# Reshaping a minibinder against a DUF600 family protein

On this DUF600 family protein, a tyrosine stands where a short, proline-bearing loop gives way to a strand. A second loop and helices carrying several glutamates complete the site, which faces a 69-residue minibinder. Every structure here is a model, and each shift in binding comes from prediction rather than measurement.

Target sequence: MSEKPTEMDTIDTMARALTAALPAGWREVSATYRVTAPYAELDASVVNAAGQSEQVDPLPDGLEGQFETLRLQMYQPGRGAWLTASLTITRAGRFSTDFDYEGEPSWSIPVSAEIYATDLAEFPREDEYIPAWLREKARNPR

Starting binder: MEEEIKKEVEENLDEFEDKEKFIEFLKEKVKNPEEALEIWLFYYKKKKEKGLLKPEQRLFKPEEFLKKQ

Modelled complex:
Amino acid sequence: MSEKPTEMDTIDTMARALTAALPAGWREVSATYRVTAPYAELDASVVNAAGQSEQVDPLPDGLEGQFETLRLQMYQPGRGAWLTASLTITRAGRFSTDFDYEGEPSWSIPVSAEIYATDLAEFPREDEYIPAWLREKARNPR
Amino acid sequence: MEEEIKKEVEENLDEFEDKEKFIEFLKEKVKNPEEALEIWLFYYKKKKEKGLLKPEQRLFKPEEFLKKQ
Repeated sequence: MSEKPTEMDTIDTMARALTAALPAGWREVSATYRVTAPYAELDASVVNAAGQSEQVDPLPDGLEGQFETLRLQMYQPGRGAWLTASLTITRAGRFSTDFDYEGEPSWSIPVSAEIYATDLAEFPREDEYIPAWLREKARNPR
Repeated sequence: MEEEIKKEVEENLDEFEDKEKFIEFLKEKVKNPEEALEIWLFYYKKKKEKGLLKPEQRLFKPEEFLKKQ
């Protein structure tokens, strides 16, 4: 019997962190983690009692590390690691996750294609799992 | 100017293993997150070439730089 945390244990820890200090009456909270080996972005938003979206700021301590743990837990050699993950939790306790291995992350700043070449070196993918945009950018990084 | 910043980074790779020192350096030398990311990627590349990368130093978060007031 394994004593190491599972993917579900990690997600559960993240959900507890996200919900621990939300404004009274909150309805839904979402966190999105965009990541490559050298560069990552994390943001979160909450739907308040009035139904309005607010930025979660400050972000819970350790949330970034939990997303990193999850990425490593989910990594399969040759299949790569996801580039964007999201976690959404309702006040009723229902949650959903989404892991995007194929789409280019929506970064908040312009990024160098070097981040993608670096990520493929750290988390290799067999050719069939490399989308065309990723192959093109990683082949000719700036 | 940017070339001088990269040269200073390359000459001081060991000192910048302290991530707080590197973030402080970036806040003093660059004016926006795009420049900070460029310098970070240069640092990352140089550390990797020398086999000196550590797991904690493979991530750069723009909010760490944007907290400058």

At the start, the binder's third helix lays Leu37, Leu41 and Tyr44 across the target surface around Pro38 and Tyr39, while the loop after it reaches the target's Glu64 and Glu68. Each candidate makes one or more changes to the working design, the best binder so far, and is judged against it.

## Y44G, R58K and L59F

Together, Y44G, R58K and L59F underperform in silico. Binder Tyr44 had covered the target's Ala37, Pro38 and Thr118, while in the loop Arg58 grazed residues 37 to 39 and Leu59 met Glu68. The candidate has no reliable pose. Removing the ring could be costly, but the changes cannot be separated.

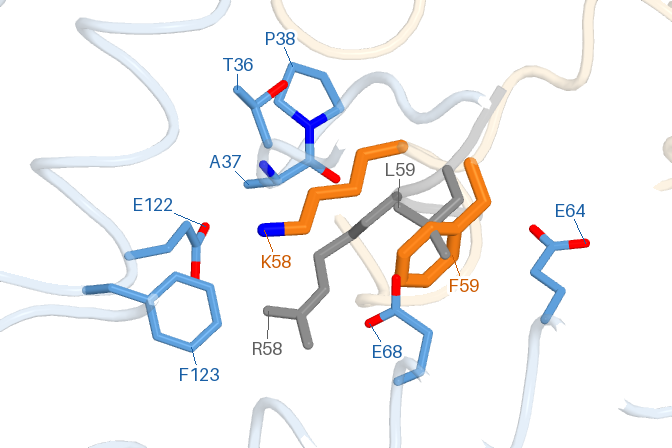
R58K and L59F, laid onto the earlier design's pose near target Pro38, Glu68 and Glu122, with old side chains gray, new ones orange and target residues blue. In every panel, a dashed line is a polar contact in that particular model; the discussion ignores those that don't recur across predictions.

## E34Q

With E34Q, the candidate performs about the same in silico. This third-helix position touches target Pro110 as either acid or amide, so its charge seems unimportant in this pose. Binder Leu37 and Leu59 pick up extra contacts to no evident benefit, and the starting design stays.

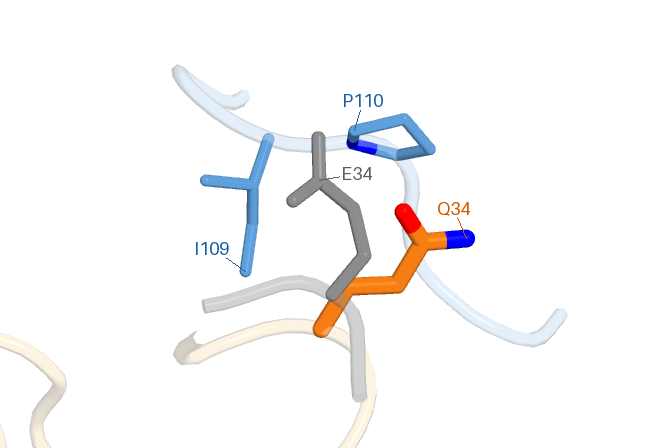
E34Q beside target Ile109 and Pro110.

## L37K

L37K underperforms by a wide margin in silico. Binder Leu37 had nestled among the target's Tyr39, Ile109 and Val111, and with lysine the binder cannot be placed with confidence. A charged group probably pays heavily for giving up water in such greasy surroundings.

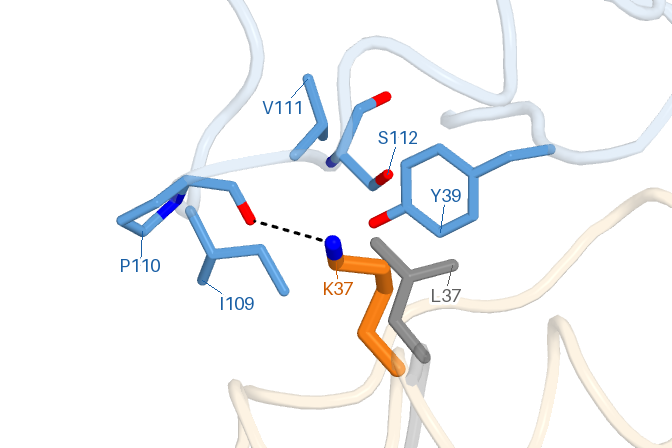
L37K among target Tyr39, Ile109 and Val111.

## Y44L

The Y44L candidate underperforms in silico. Leucine is hydrophobic, but it has neither the flat ring that tyrosine presented to target Ala37, Pro38 and Thr118 nor its hydroxyl. No dependable pose emerges, which suggests that greasiness alone is insufficient.

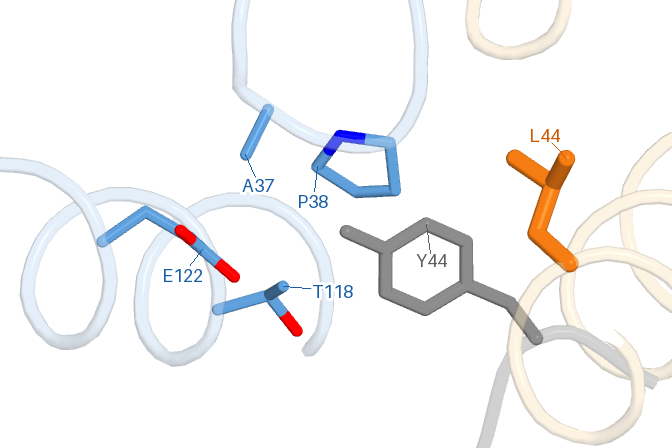
Y44L near target Ala37, Pro38, Thr118 and Glu122.

## Y44T

Y44T also underperforms in silico. Threonine has a hydroxyl but appears too short, making no lasting contact where tyrosine reached the target. Binder Trp40 also loses its hydrogen bond to the backbone of target Pro38, while Leu59 gains contact with Ala40.

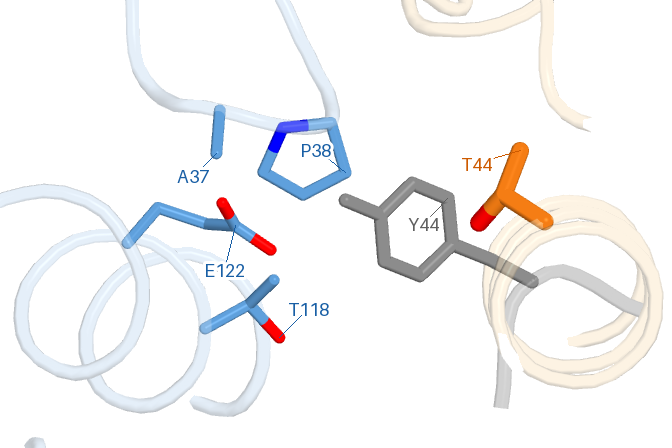
Y44T facing target Ala37, Pro38 and Thr118.

## L37T, E38R and L41A

Combining L37T, E38R and L41A, all in the third helix, yields a candidate that far outperforms the starting design in silico. It becomes the working design.

Binder Thr37 keeps leucine's contacts with target Tyr39 and Val111, gives up Ile109, and hydrogen-bonds to the backbone of Ser112. Threonine suits such a border, with a methyl for the greasy side and a hydroxyl for the polar one. Binder Arg38 reaches Ser112, where glutamate had no stable partner, and Ala41 still touches target Pro38 while trading Ile115 for Glu114.

Binder Glu34 also gains a backbone hydrogen bond to target Pro110 and contact with Val111 and Ser112. Smaller side chains may let the helix settle against this loop, though no single change can take the credit.

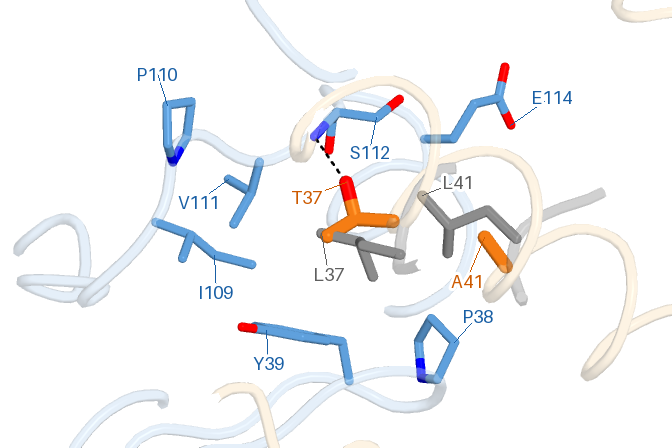
L37T and L41A near target Pro38, Tyr39, Val111, Ser112 and Glu114.

## F60E

In silico, F60E underperforms the new working design. In the binder's loop, Phe60 had rested against target Tyr39 and Ile109. Glutamate abandons both and sits near target Glu64, probably exchanging hydrophobic contact for repulsion. Binder Tyr44 also loses a hydrogen bond it had acquired with target Glu122.

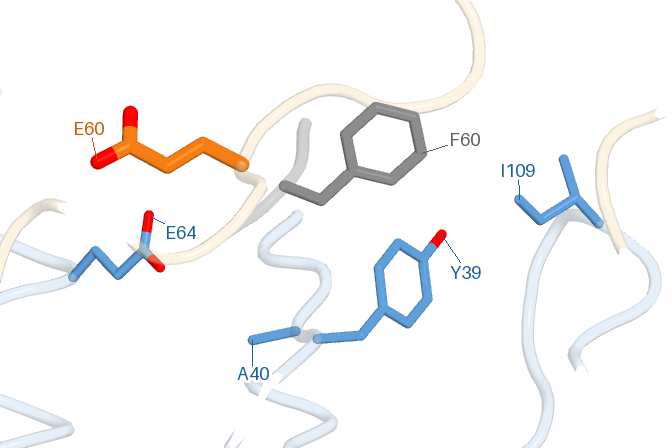
F60E near target Tyr39, Glu64 and Ile109.

## T37N, P55H and L59K

The trio T37N, P55H and L59K underperforms badly in silico and gives no trustworthy pose. Binder Thr37 had bonded to target Ser112, Pro55 had brushed Glu68, and Leu59 had leaned on Glu64. Asparagine lacks threonine's methyl and replacing proline loosens a loop, but this candidate cannot show which change is responsible.

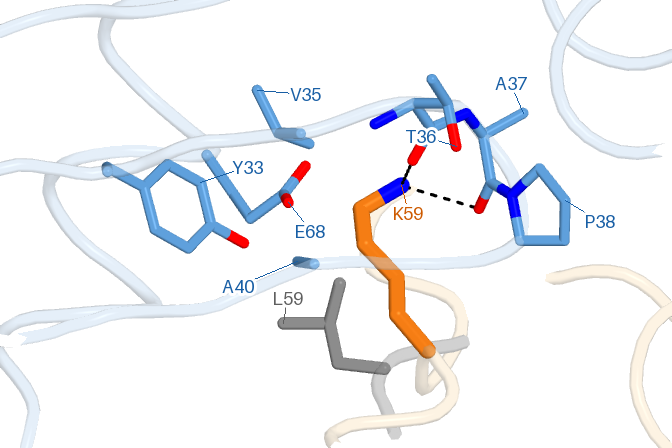
L59K near target Thr36, Ala37, Ala40 and Glu68.

## E24K, W40Y and L59I

E24K, W40Y and L59I together leave performance roughly level in silico. Position 24, in the binder's second helix, stays off the interface. Binder Tyr40 touches target Pro38 but lacks tryptophan's hydrogen bond to it, and Ile59 moves from Glu64 to Tyr39, Ala40 and Glu68. Binder Phe60 gains a backbone bond to Pro38, and Lys61 a salt bridge to Glu64. Gains and losses may cancel, and none of these changes is kept.

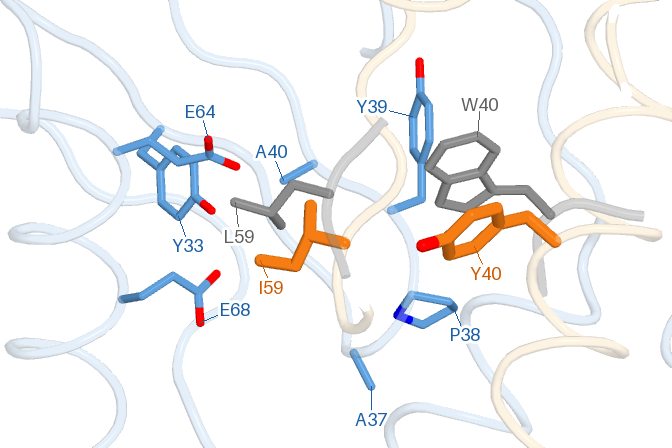
L59I and W40Y around target Pro38, Tyr39, Ala40 and Glu68.

## T37I

A large drop follows T37I, which underperforms in silico. Isoleucine touches target Tyr39, Ile109 and Val111, as the original leucine did, but cannot make threonine's hydrogen bond to Ser112. Binder Glu34 also loses its backbone bond to Pro110. Threonine's hydroxyl and compact size seem to be worth more than extra hydrophobic surface.

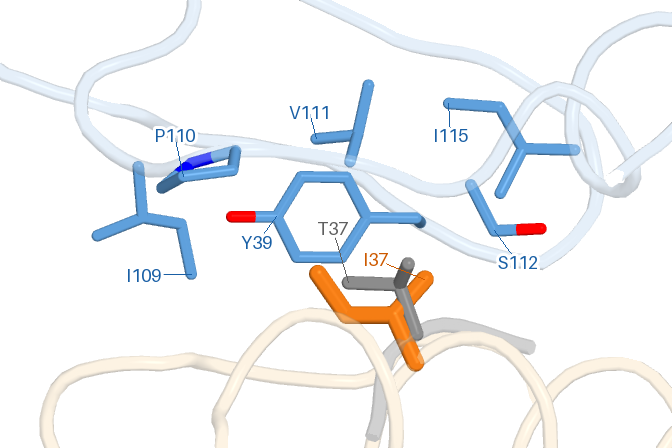
T37I among target Tyr39, Ile109, Val111 and Ser112.

## Y44R, L59Q and L66M

With Y44R, L59Q and L66M, the binder heavily underperforms in silico. These positions had supplied tyrosine's ring contacts and bond to target Glu122, a loop contact with Glu64, and a fourth-helix contact with Ile109. No convincing pose remains. Losing Tyr44 is a plausible cause, given the earlier results, but it is not isolated here.

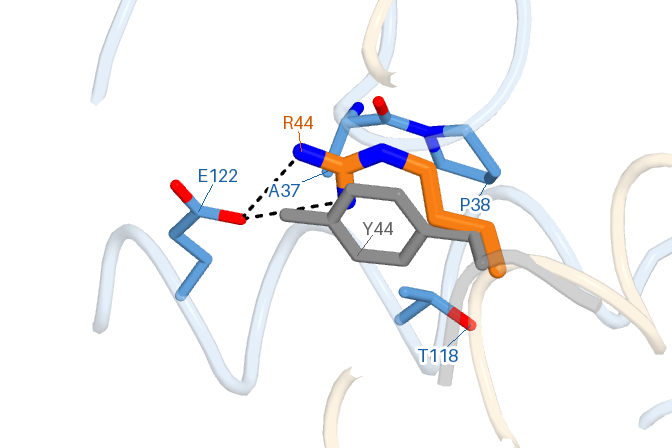
Y44R near target Pro38, Thr118 and Glu122.

## L59K

On its own, L59K outperforms the working design in silico and is carried forward. Where leucine merely touched target Glu64, lysine runs along Tyr39 and Ala40, hydrogen-bonds to the backbone of Thr36 and Ala37, and forms a salt bridge with Glu68. Backbone carbonyls beside an acid make a natural home for its positive tip.

Binder Phe60 gains a backbone bond to target Pro38 and Lys61 pairs with Glu64, although Glu34 loses its bond to Pro110. The earlier setback involving L59K therefore probably arose from T37N, P55H or the combination.

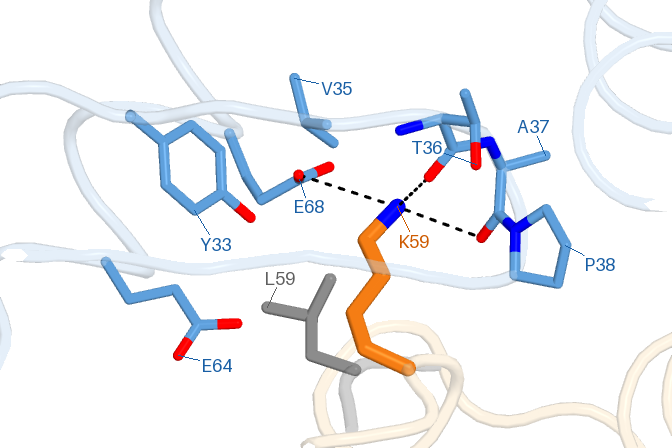
L59K beside target Thr36, Ala37, Glu64 and Glu68.

## K61H

K61H underperforms in silico. Histidine at this loop position still hydrogen-bonds to target Glu64, but it is shorter than lysine and mostly uncharged, and the salt bridge disappears. Binder Phe60 also loses a backbone bond to target Ala40, so the cost may extend along the loop.

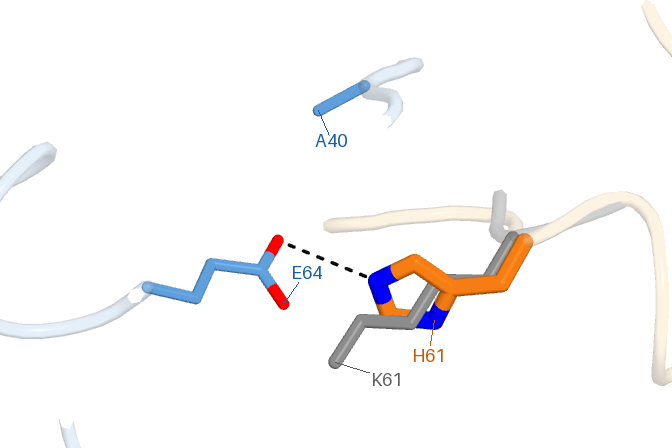
K61H near target Ala40 and Glu64.

## E34Q on the current working design

This time E34Q underperforms in silico. Glutamine keeps glutamate's contacts with target Pro110, Val111 and Ser112, and even adds a backbone bond to Pro110. The local contacts do not explain the drop, but farther away binder Phe60 loses its backbone bonds to target Pro38 and Ala40. A change tolerated in one design can cost something in another.

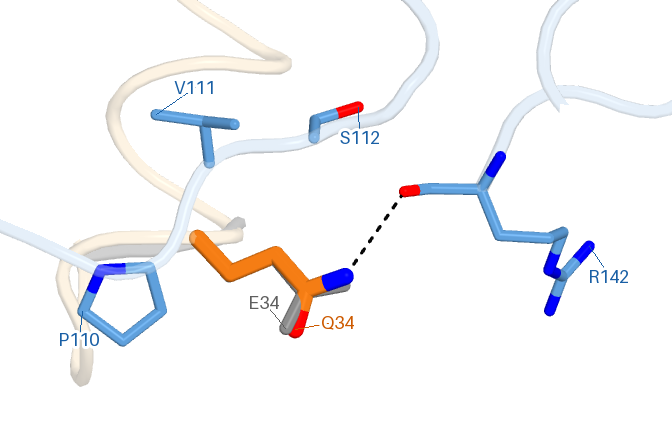
E34Q near target Pro110, Val111, Ser112 and Arg142.

## E2L

The E2L candidate underperforms in silico. Neither side chain at this first-helix position holds any contact with the target, and binder Arg38 letting go of target Glu114 offers little explanation. An effect on the binder's own fold is possible.

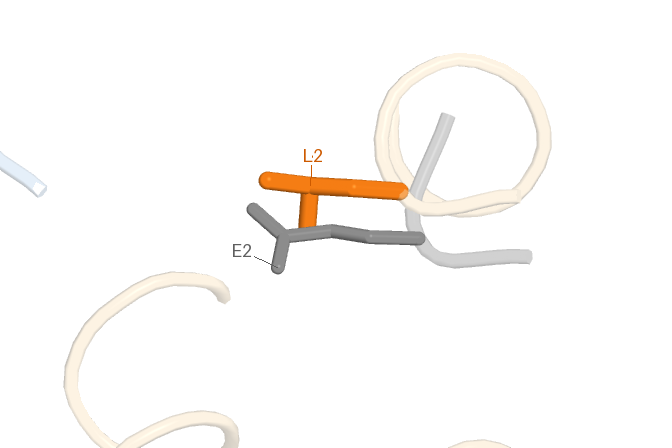
E2L, with no target residue close enough to be drawn.

## Y44F

Y44F sharply underperforms in silico. Phenylalanine keeps the ring against target Ala37, Pro38 and Thr118 and touches Glu122, but cannot hydrogen-bond to it. Since only the hydroxyl is removed, that bond appears central in this design. Alongside the leucine and threonine results, this suggests the position needs both a ring's reach and a polar tip.

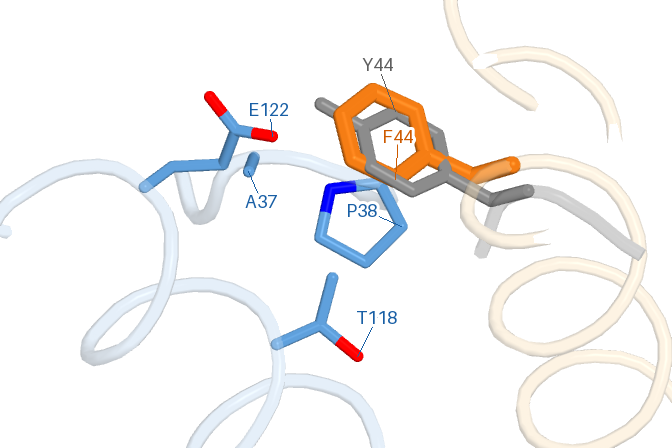
Y44F against target Ala37, Pro38, Thr118 and Glu122.

## E2L, E34Q and K61H

Brought together, E2L, E34Q and K61H underperform in silico, as each does alone on this design. Binder Leu2 stays off the target, Gln34 keeps the contacts with target residues 110 to 112, and His61 replaces the salt bridge to Glu64 with a hydrogen bond. Binder Phe60 again loses its backbone bond to Ala40.

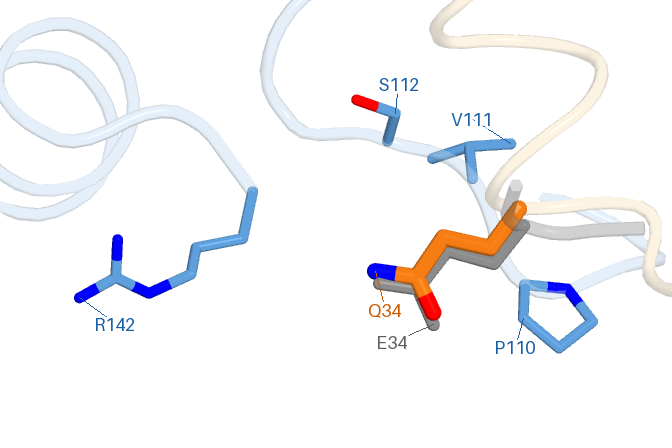
E34Q beside target Pro110, Val111 and Ser112.

## K59R

Despite preserving the charge, K59R underperforms in silico. Arginine retains the bonds to the backbone of target Thr36 and Ala37 and the salt bridge to Glu68. However, binder Phe60 loses its backbone bond to Ala40, and Pro62 and Arg38 lose touch with target Glu41 and Glu114, respectively. The broader arginine head may nudge the loop out of position.

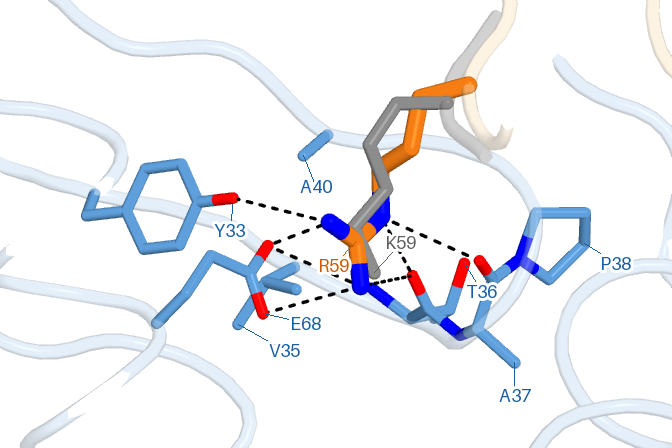
K59R near target Thr36, Ala37, Pro38, Ala40 and Glu68.

## The resulting design

The best design overall carries L37T, E38R, L41A and L59K. It far outperforms the start in silico, and its interface is predicted with confidence.

Final binder: MEEEIKKEVEENLDEFEDKEKFIEFLKEKVKNPEEATRIWAFYYKKKKEKGLLKPEQRKFKPEEFLKKQ

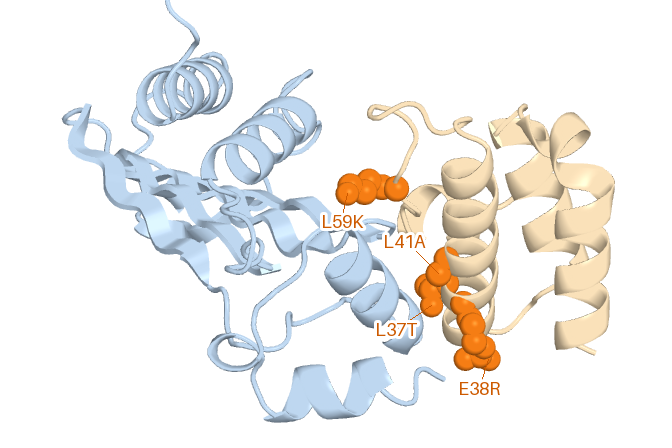
The whole final complex, with the target pale blue, the binder pale orange and the side chains that differ from the start as orange spheres.

## What this target wants

On the binder's third helix, the predictions favor threonine at 37, touching target Tyr39 and Val111 while bonding to the Ser112 backbone, and tyrosine at 44, covering Pro38 while bonding to Glu122. Arginine at 38 and alanine at 41 belong to the favored combination, though neither is tested alone.

In the binder's loop, they favor lysine at 59 for the target's Thr36 and Ala37 backbone and Glu68, phenylalanine at 60 against Tyr39, and lysine at 61 for Glu64. The backbone pairing of Phe60 with target Pro38 and Ala40 looks worth protecting, since several weaker candidates lose some or all of it.

The predictions argue against lysine or isoleucine at binder position 37, any of the tested replacements for Tyr44, and an acid at 60. Even mild swaps, such as arginine at 59, histidine at 61 or glutamine at 34, are predicted to weaken the final design.